Target sequence, the Achromobacter valyl-tRNA synthetase or possibly one domain of it: MYLRLISTAVALAATSAVFGASVSAEDRKACSVTSSLGKTVMQARQAGMPMSELMDVFSKPGRADDGEFGRSLVDWAFEDPRYSTEEAKERAIRDFENEVYRACYQRAKERASQK

Starting binder, a nanobody of 126 residues: QVQLVESGGGLVQAGGSLRLSCAASGNILIILNGGWYRQTPGSQRELVATINAGSTSSAGNTNYVDSVKGRFTISGDNAKNTVYLQMSSLKPEDTAVYYCNLDVYDLDRGGEYNYWGQGTQVTVSS

This is the structural model for those sequences.
């Protein structure tokens, strides 16, 4: 009974931590992996790979992942033009990696707030 | 484990042709960058050719050392996870060990990684 009263005070602090819950280290690592995939997709885009060919990369049979997320990254990456200078290509790659990380992080925040 | 397997080297007469292949095994998504390098005894490894995006070759996506321009063609095939070096009009000066180097997205490691092949001997006799 006294442990439950102490646990209620700790649970209020834990409930406050849950209401203000941060994105877990596991979810941040998943976002780093996800953004590295986005980086790879934009690198291929800026190198001139056709959209249909890049979509096929995510459609190969026997792949363990669902491929649909990768195809959505391809669709997103092709909103950008293919730039002509190496500096602009590098910037587009970096910016897209950051946007993918940000989108992943926002979804992780939404999941944490809904629990 | 990602491993690169080079093939297609050997002995050829001057003026002849060879096609080198570099096949990436393992759980890879895509080859992002490919390159061929060569080395003679007592020298540093020399860049020969590079290709970005590995799936299709174009002039905007390839680079060559001056001594091989017009004679060598680098290309890629992401469906086969393979990068090629077509060598034509071979000269005795092209005699070396040829190494491939690939940047790939490694699905088991969750990112971009660089790998080297073990090398294949090319010998051009006069």
């Amino acid at each position: 009974m006294y442990l439950r009263l102490i646990s209620t005070a700790v649970a209020l602090a834990a409930t406050s931590a849950v209401f203000g819950a941060s994105v877990s280290a596991e979810d941040r690592k998943a976002c780093s992996v996800t953004s590295s995939l986005g980086k790879t997709v934009m690198q291929a885009r800026q190198a001139g790979m056709p959209m249909s060919e890049l979509m096929d990369v995510f459609s190969k049979p026997g792949r363990a992942d669902d491929g649909e997320f990768g195809r959505s990254l391809v669709d997103w990456a092709f909103e950008d033009p293919r730039y002509s200078t190496e500096e602009a290509k590098e910037r587009a790659i970096r910016d897209f990696e950051n946007e993918v990380y940000r989108a992943c992080y926002q979804r992780a925040k939404e999941r944490a707030s809904q629990k | 484990q990602v491993q690169l397997v080079e093939s297609g080297g050997g002995l050829v007469q001057a003026g002849g042709s060879l096609r080198l292949s570099c096949a990436a095994s393992g759980n890879i998504l895509i080859i992002l960058n490919g390159g061929w390098y060569r080395q003679t005894p007592g020298s540093q490894r020399e860049l020969v050719a590079t290709i970005n995006a590995g799936s299709t070759s174009s002039a905007g996506n390839t680079n060559y050392v001056d001594s091989v321009k017009g004679r060598f063609t680098i290309s890629g095939d992401n469906a086969k996870n393979t990068v090629y070096l077509q060598m034509s009009s071979l000269k005795p000066e092209d005699t070396a060990v040829y190494y491939c180097n690939l940047d790939v997205y490694d699905l088991d490691r969750g990112g971009e990684y660089n790998y080297w092949g073990q090398g294949t001997q090319v010998t051009v006799s006069s």

The site is a largely helical surface of the target, with loop residues such as M49 and K60 alongside. From the binder's CDR1, L29 and I30 cover a hydrophobic patch formed by target M49, V57 and F58, while L32 lies against T40 and Q43. CDR3 sets Y105, G110 and E112 along the target helix that carries V33 to T40. Binder S55, in CDR2, hydrogen-bonds to target E53, and framework N78 reaches target K60.

Residues are numbered sequentially along each chain, not by an antibody scheme. Each design makes one replacement in the incumbent, the best binder so far. All structures and effects here are model predictions, untested by experiment.

## Design 1: E112Q

With E112Q in CDR3, computed binding goes up. The glutamate packs against target K39, forms a salt bridge with it and hydrogen-bonds to T40. Glutamine gives up K39, keeps T40 and adds a hydrogen bond to Q43, while binder L32 loses its contact with Q43.

An amide can both donate and accept hydrogen bonds, which plausibly suits these neutral polar partners. Exposed salt bridges, by contrast, often contribute little because water competes for both charges. This design becomes the incumbent.

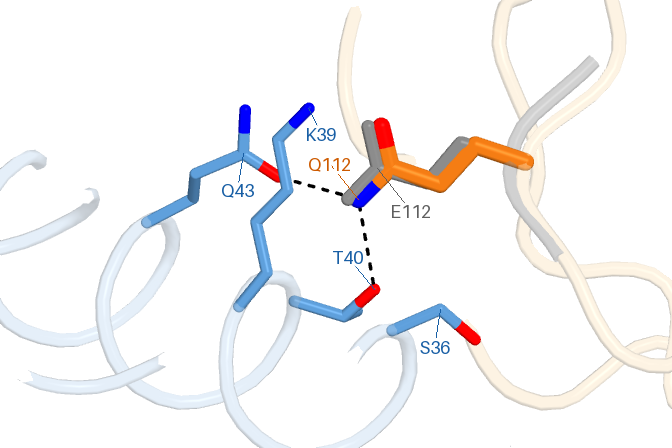
E112Q beside target S36, K39, T40 and Q43, with the old side chain gray, the new one orange and target residues blue. Throughout, dashed lines are the polar contacts of just the one model drawn; only those that persist from model to model count as bonds in the text.

## Design 2: D103K

D103K reverses a charge in CDR3, and the design ranks about the same. Neither aspartate nor lysine makes a lasting contact with the target, so the interface probably feels little of the charge here. The incumbent keeps D103.

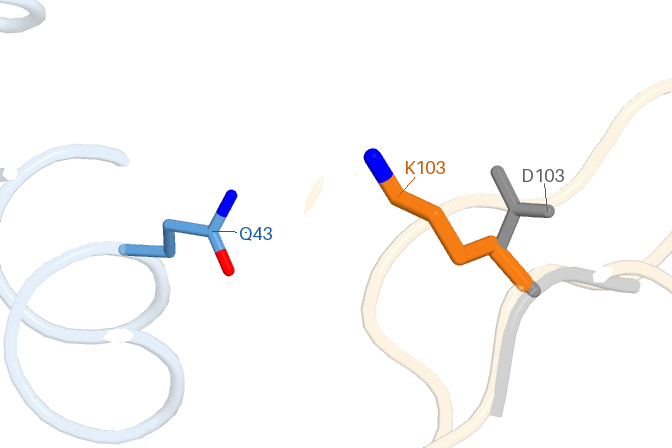
D103K, shown with target Q43.

## Design 3: L32F

After L32F in CDR1, the modelled interface deteriorates sharply. Leucine rests against target T40, and phenylalanine reaches both T40 and Q43, but the backbone hydrogen bond from binder G110 to target S36 disappears. The rigid ring may shift the way the nanobody sits on the helix, at the expense of CDR3. Touching more of the target need not mean fitting it better, and L32 stays.

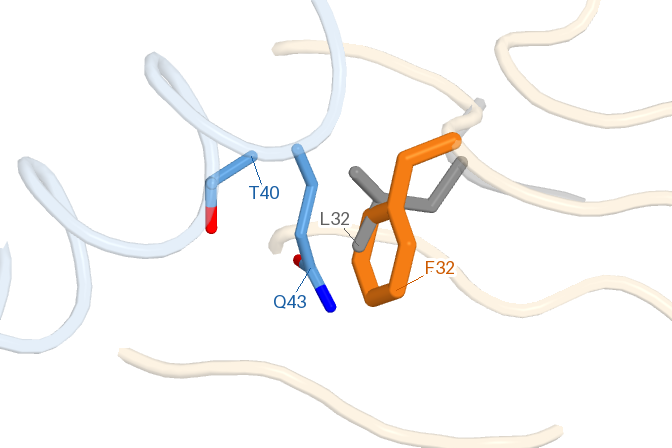
L32F against target T40 and Q43.

## Design 4: S57N

Computed binding holds level with S57N in CDR2. The serine has no regular partner, and asparagine only grazes target E53. Nearby, binder S55 picks up a hydrogen bond to E53, to no evident benefit, perhaps because that carboxylate is served equally well by water. The replacement is not kept.

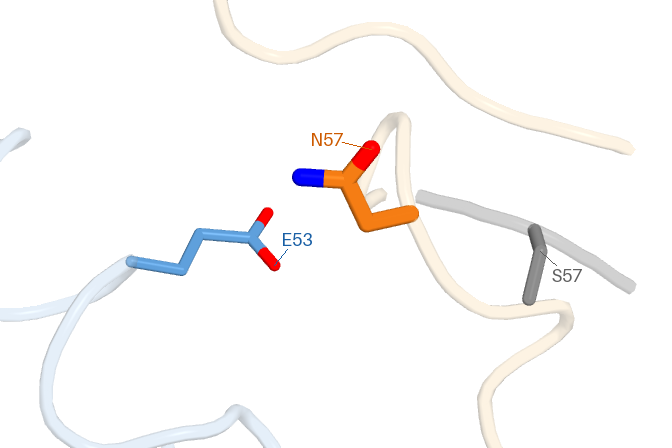
S57N near target E53, with the old binder superposed on the new pose.

## Design 5: T56I

The neighbouring CDR2 replacement, T56I, leaves the ranking essentially unchanged. Threonine just brushes target E53, and isoleucine has no consistent contact at all. The added hydrophobic surface apparently finds nothing to bury itself against, so the incumbent retains T56.

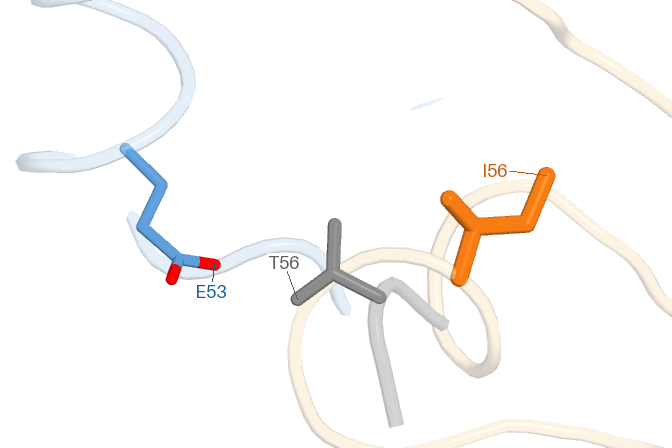
T56I, shown with target E53.

## Design 6: I30Y

I30Y in CDR1 makes the nanobody far less likely to bind, by the model. Isoleucine packs against target M49 and V57, a natural setting for a compact aliphatic side chain. With tyrosine there is no reliable bound arrangement, so its contacts cannot be interpreted. A reasonable guess is that the aromatic ring is the wrong size and shape for this space. I30 is retained.

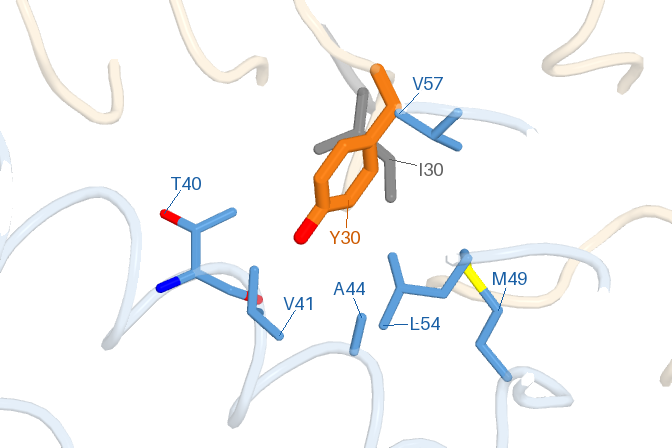
I30Y among target T40, V41, A44, M49, L54 and V57.

## Design 7: I28F

Also in CDR1, I28F ranks far worse. The isoleucine makes only a glancing contact with target R63, yet the phenylalanine variant cannot be placed on the target with confidence. Direct contacts do not explain so large a loss. Position 28 may help shape the loop that presents binder L29 and I30, and the incumbent keeps its isoleucine.

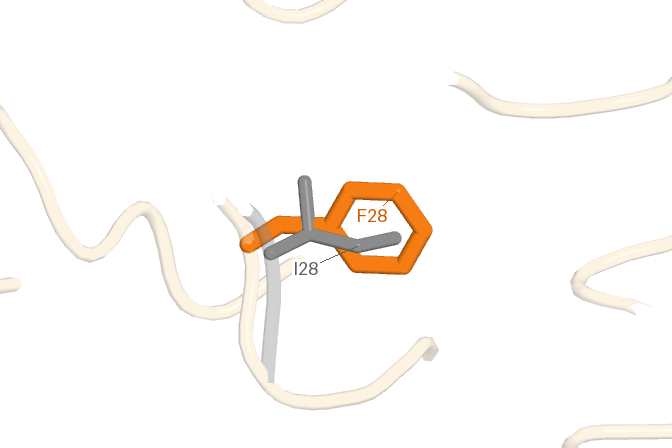
I28F, with no target residue near enough to be drawn.

## Design 8: G54L

With G54L in CDR2, the design is predicted to bind much more tightly. Glycine has no side chain and makes no sustained contact. Leucine packs against target Q43, A44 and M49, where the helix gives way to a loop, although binder L32 comes away from T40.

The small alanine, the methionine and the carbon portion of the glutamine offer a mostly nonpolar surface. The likely gain comes from covering it, which extends the hydrophobic contact that binder I30 already makes at M49. This design, carrying L54 and Q112, is the new incumbent.

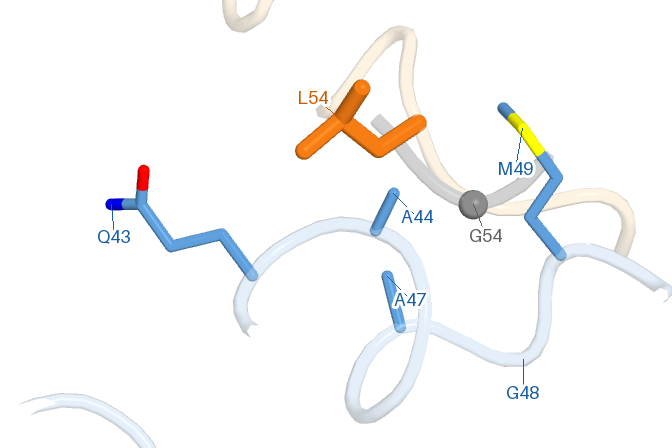
G54L against target Q43, A44, A47, G48 and M49.

## Design 9: T56D

T56D puts a negative charge in CDR2, and computed binding barely moves. In the new incumbent, threonine skims target A47, G48, M49, P50 and E53. Aspartate settles against G48, while elsewhere binder L32 regains T40 and binder L107 meets target R63. These additions bring no net advantage, which fits a position on the rim of the interface. T56 stays.

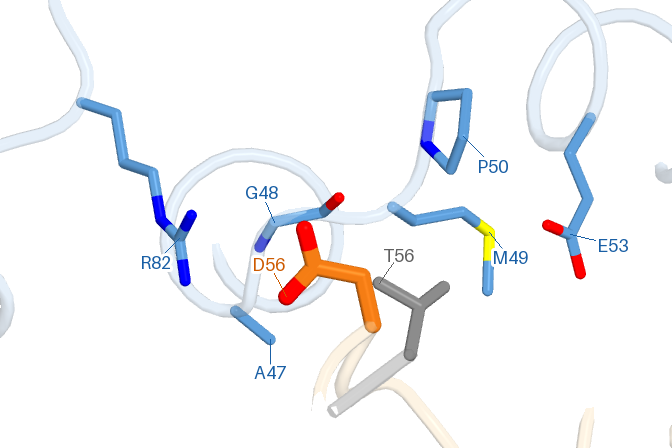
T56D with target A47, G48, M49, P50, E53 and R82.

## Design 10: L29W

Computed binding goes down steeply with L29W in CDR1. Leucine lies against target V57 and F58, and its backbone hydrogen-bonds to K60. The tryptophan variant yields no trustworthy pose. Tryptophan is hydrophobic too, but its broad indole probably cannot occupy the leucine's place without displacing the loop and that backbone bond. The incumbent keeps L29.

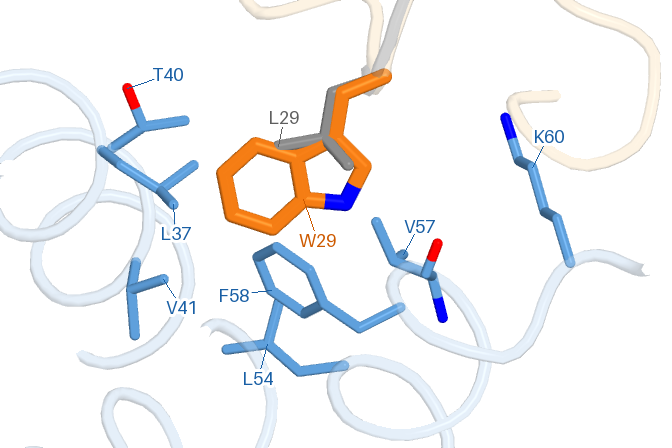
L29W, superposed on the earlier design's pose, with target L37, T40, V41, L54, V57, F58 and K60.

## Design 11: Q112E

Q112E restores the original CDR3 residue, now alongside binder L54, and the design ranks far worse. Glutamine hydrogen-bonds to target T40 and Q43. Glutamate holds only T40, and the starting salt bridge to K39 does not return.

The two side chains are nearly the same size, so the difference is probably chemical: a carboxylate is costly to strip of water and here has no countercharge to repay it. Glutamine is favored with either glycine or leucine at binder position 54, and it is kept.

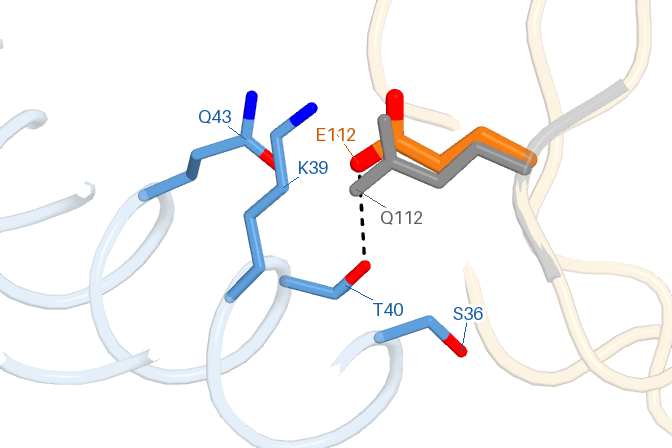
Q112E beside target S36, K39, T40 and Q43.

## Design 12: G111T

By the model, G111T in CDR3 is about as likely to bind as the incumbent. Glycine and threonine alike make only slight contact with target S36, so the loop seems to have room for a small side chain without using it. Binder L32 again returns to T40 with no accompanying gain, suggesting that this contact counts for little by itself. G111 remains.

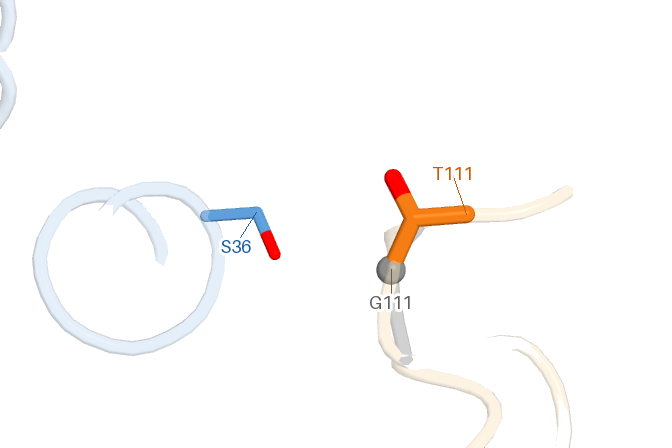
G111T near target S36.

## Design 13: Q112R

The Q112R design, with a positive charge in CDR3, is predicted to bind far more weakly. In place of the glutamine's hydrogen bonds to target T40 and Q43, the model offers no dependable complex. Arginine is longer and would bring its charge near target K39, either of which could interfere. Since glutamate also falls short, the position appears to prefer a neutral amide to either charge. Q112 stays.

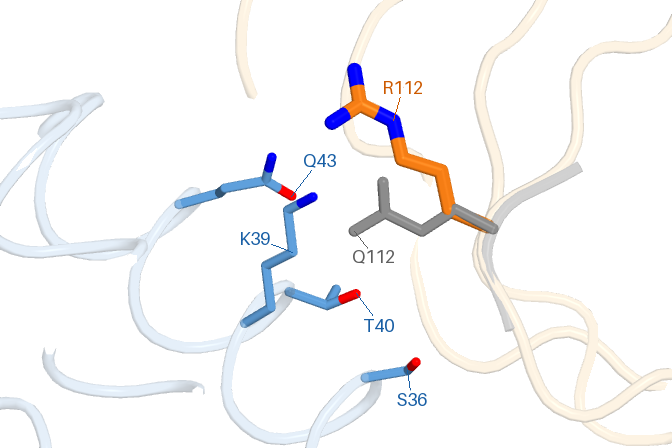
Q112R with target S36, K39, T40 and Q43.

## Design 14: T56N

T56N in CDR2 leaves the modelled interface neither better nor worse. Where threonine skims the target from A47 to P50 and at E53, asparagine packs against P50 and hydrogen-bonds to E53. Binder L32 also recovers T40. With isoleucine, aspartate and asparagine each matching threonine, this position is probably too exposed for its contacts to matter much. The incumbent is unchanged.

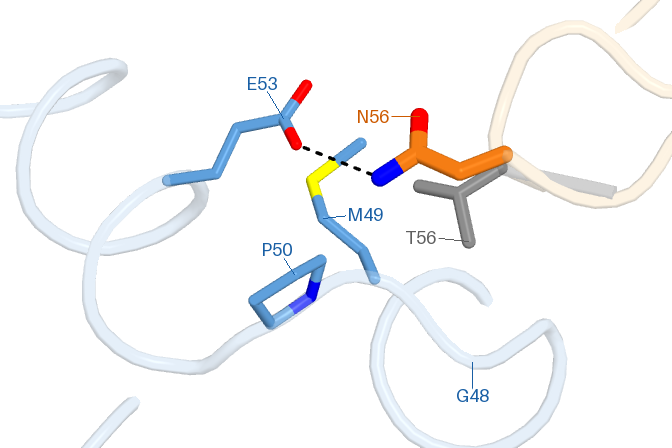
T56N beside target G48, M49, P50 and E53.

## Design 15: I30F

For I30F in CDR1, computed binding goes down by a wide margin. The incumbent's isoleucine packs against target M49, whereas phenylalanine leaves M49 and lies against T40 and V57. The ring has no hydroxyl, so tyrosine's polarity cannot be the whole explanation for the losses at this position. Both results point to a poor fit for aromatic bulk, and I30 is retained.

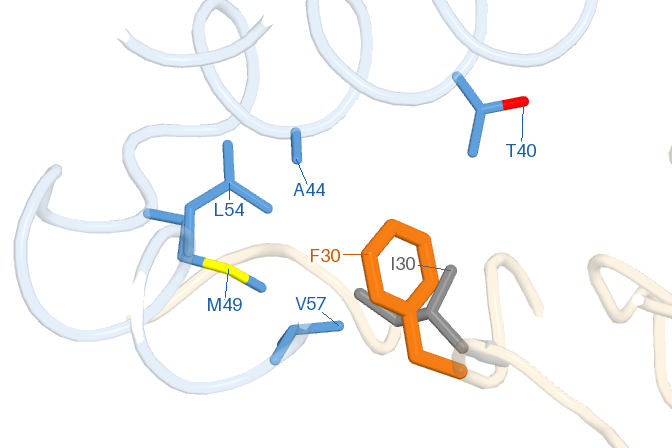
I30F among target T40, A44, M49, L54 and V57.

## The resulting binder

The best design overall is design 8, which combines G54L with E112Q. It ranks far better than the start, and its interface is predicted with confidence.

Final sequence: QVQLVESGGGLVQAGGSLRLSCAASGNILIILNGGWYRQTPGSQRELVATINALSTSSAGNTNYVDSVKGRFTISGDNAKNTVYLQMSSLKPEDTAVYYCNLDVYDLDRGGQYNYWGQGTQVTVSS

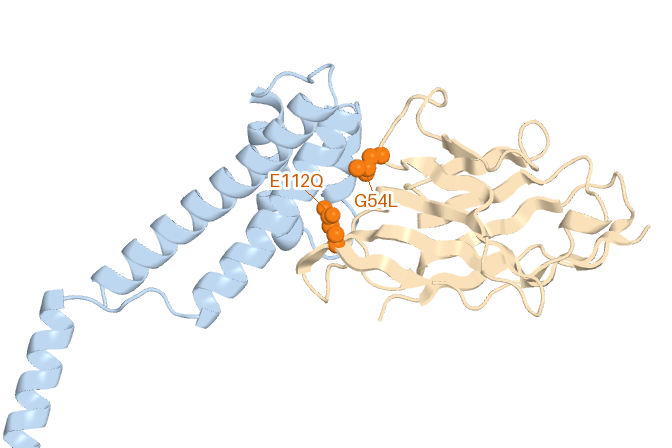
The whole final complex, with the target pale blue, the binder pale orange and the side chains that differ from the start as orange spheres.

The predictions favor aliphatic side chains on the target's hydrophobic surface: binder L29 on V57 and F58, with its backbone bonded to K60, I30 on M49, and L54 on Q43, A44 and M49. Along the helix they favor glutamine at binder position 112, hydrogen-bonded to target T40 and Q43. Binder Y105 packs on target S36, L37 and T40 and hydrogen-bonds to S36 and the V33 backbone, while the backbone of binder G110 also holds S36. Neither Y105 nor G110 is varied, so their importance is inferred from contacts alone.

Binder positions 56, 57, 103 and 111 tolerate the replacements tried but gain nothing from them. What the predictions advise against is aromatic bulk at binder positions 28, 29, 30 and 32, and a charge of either sign at 112. By the model, this target wants snug aliphatic packing beside neutral hydrogen bonds to its helix.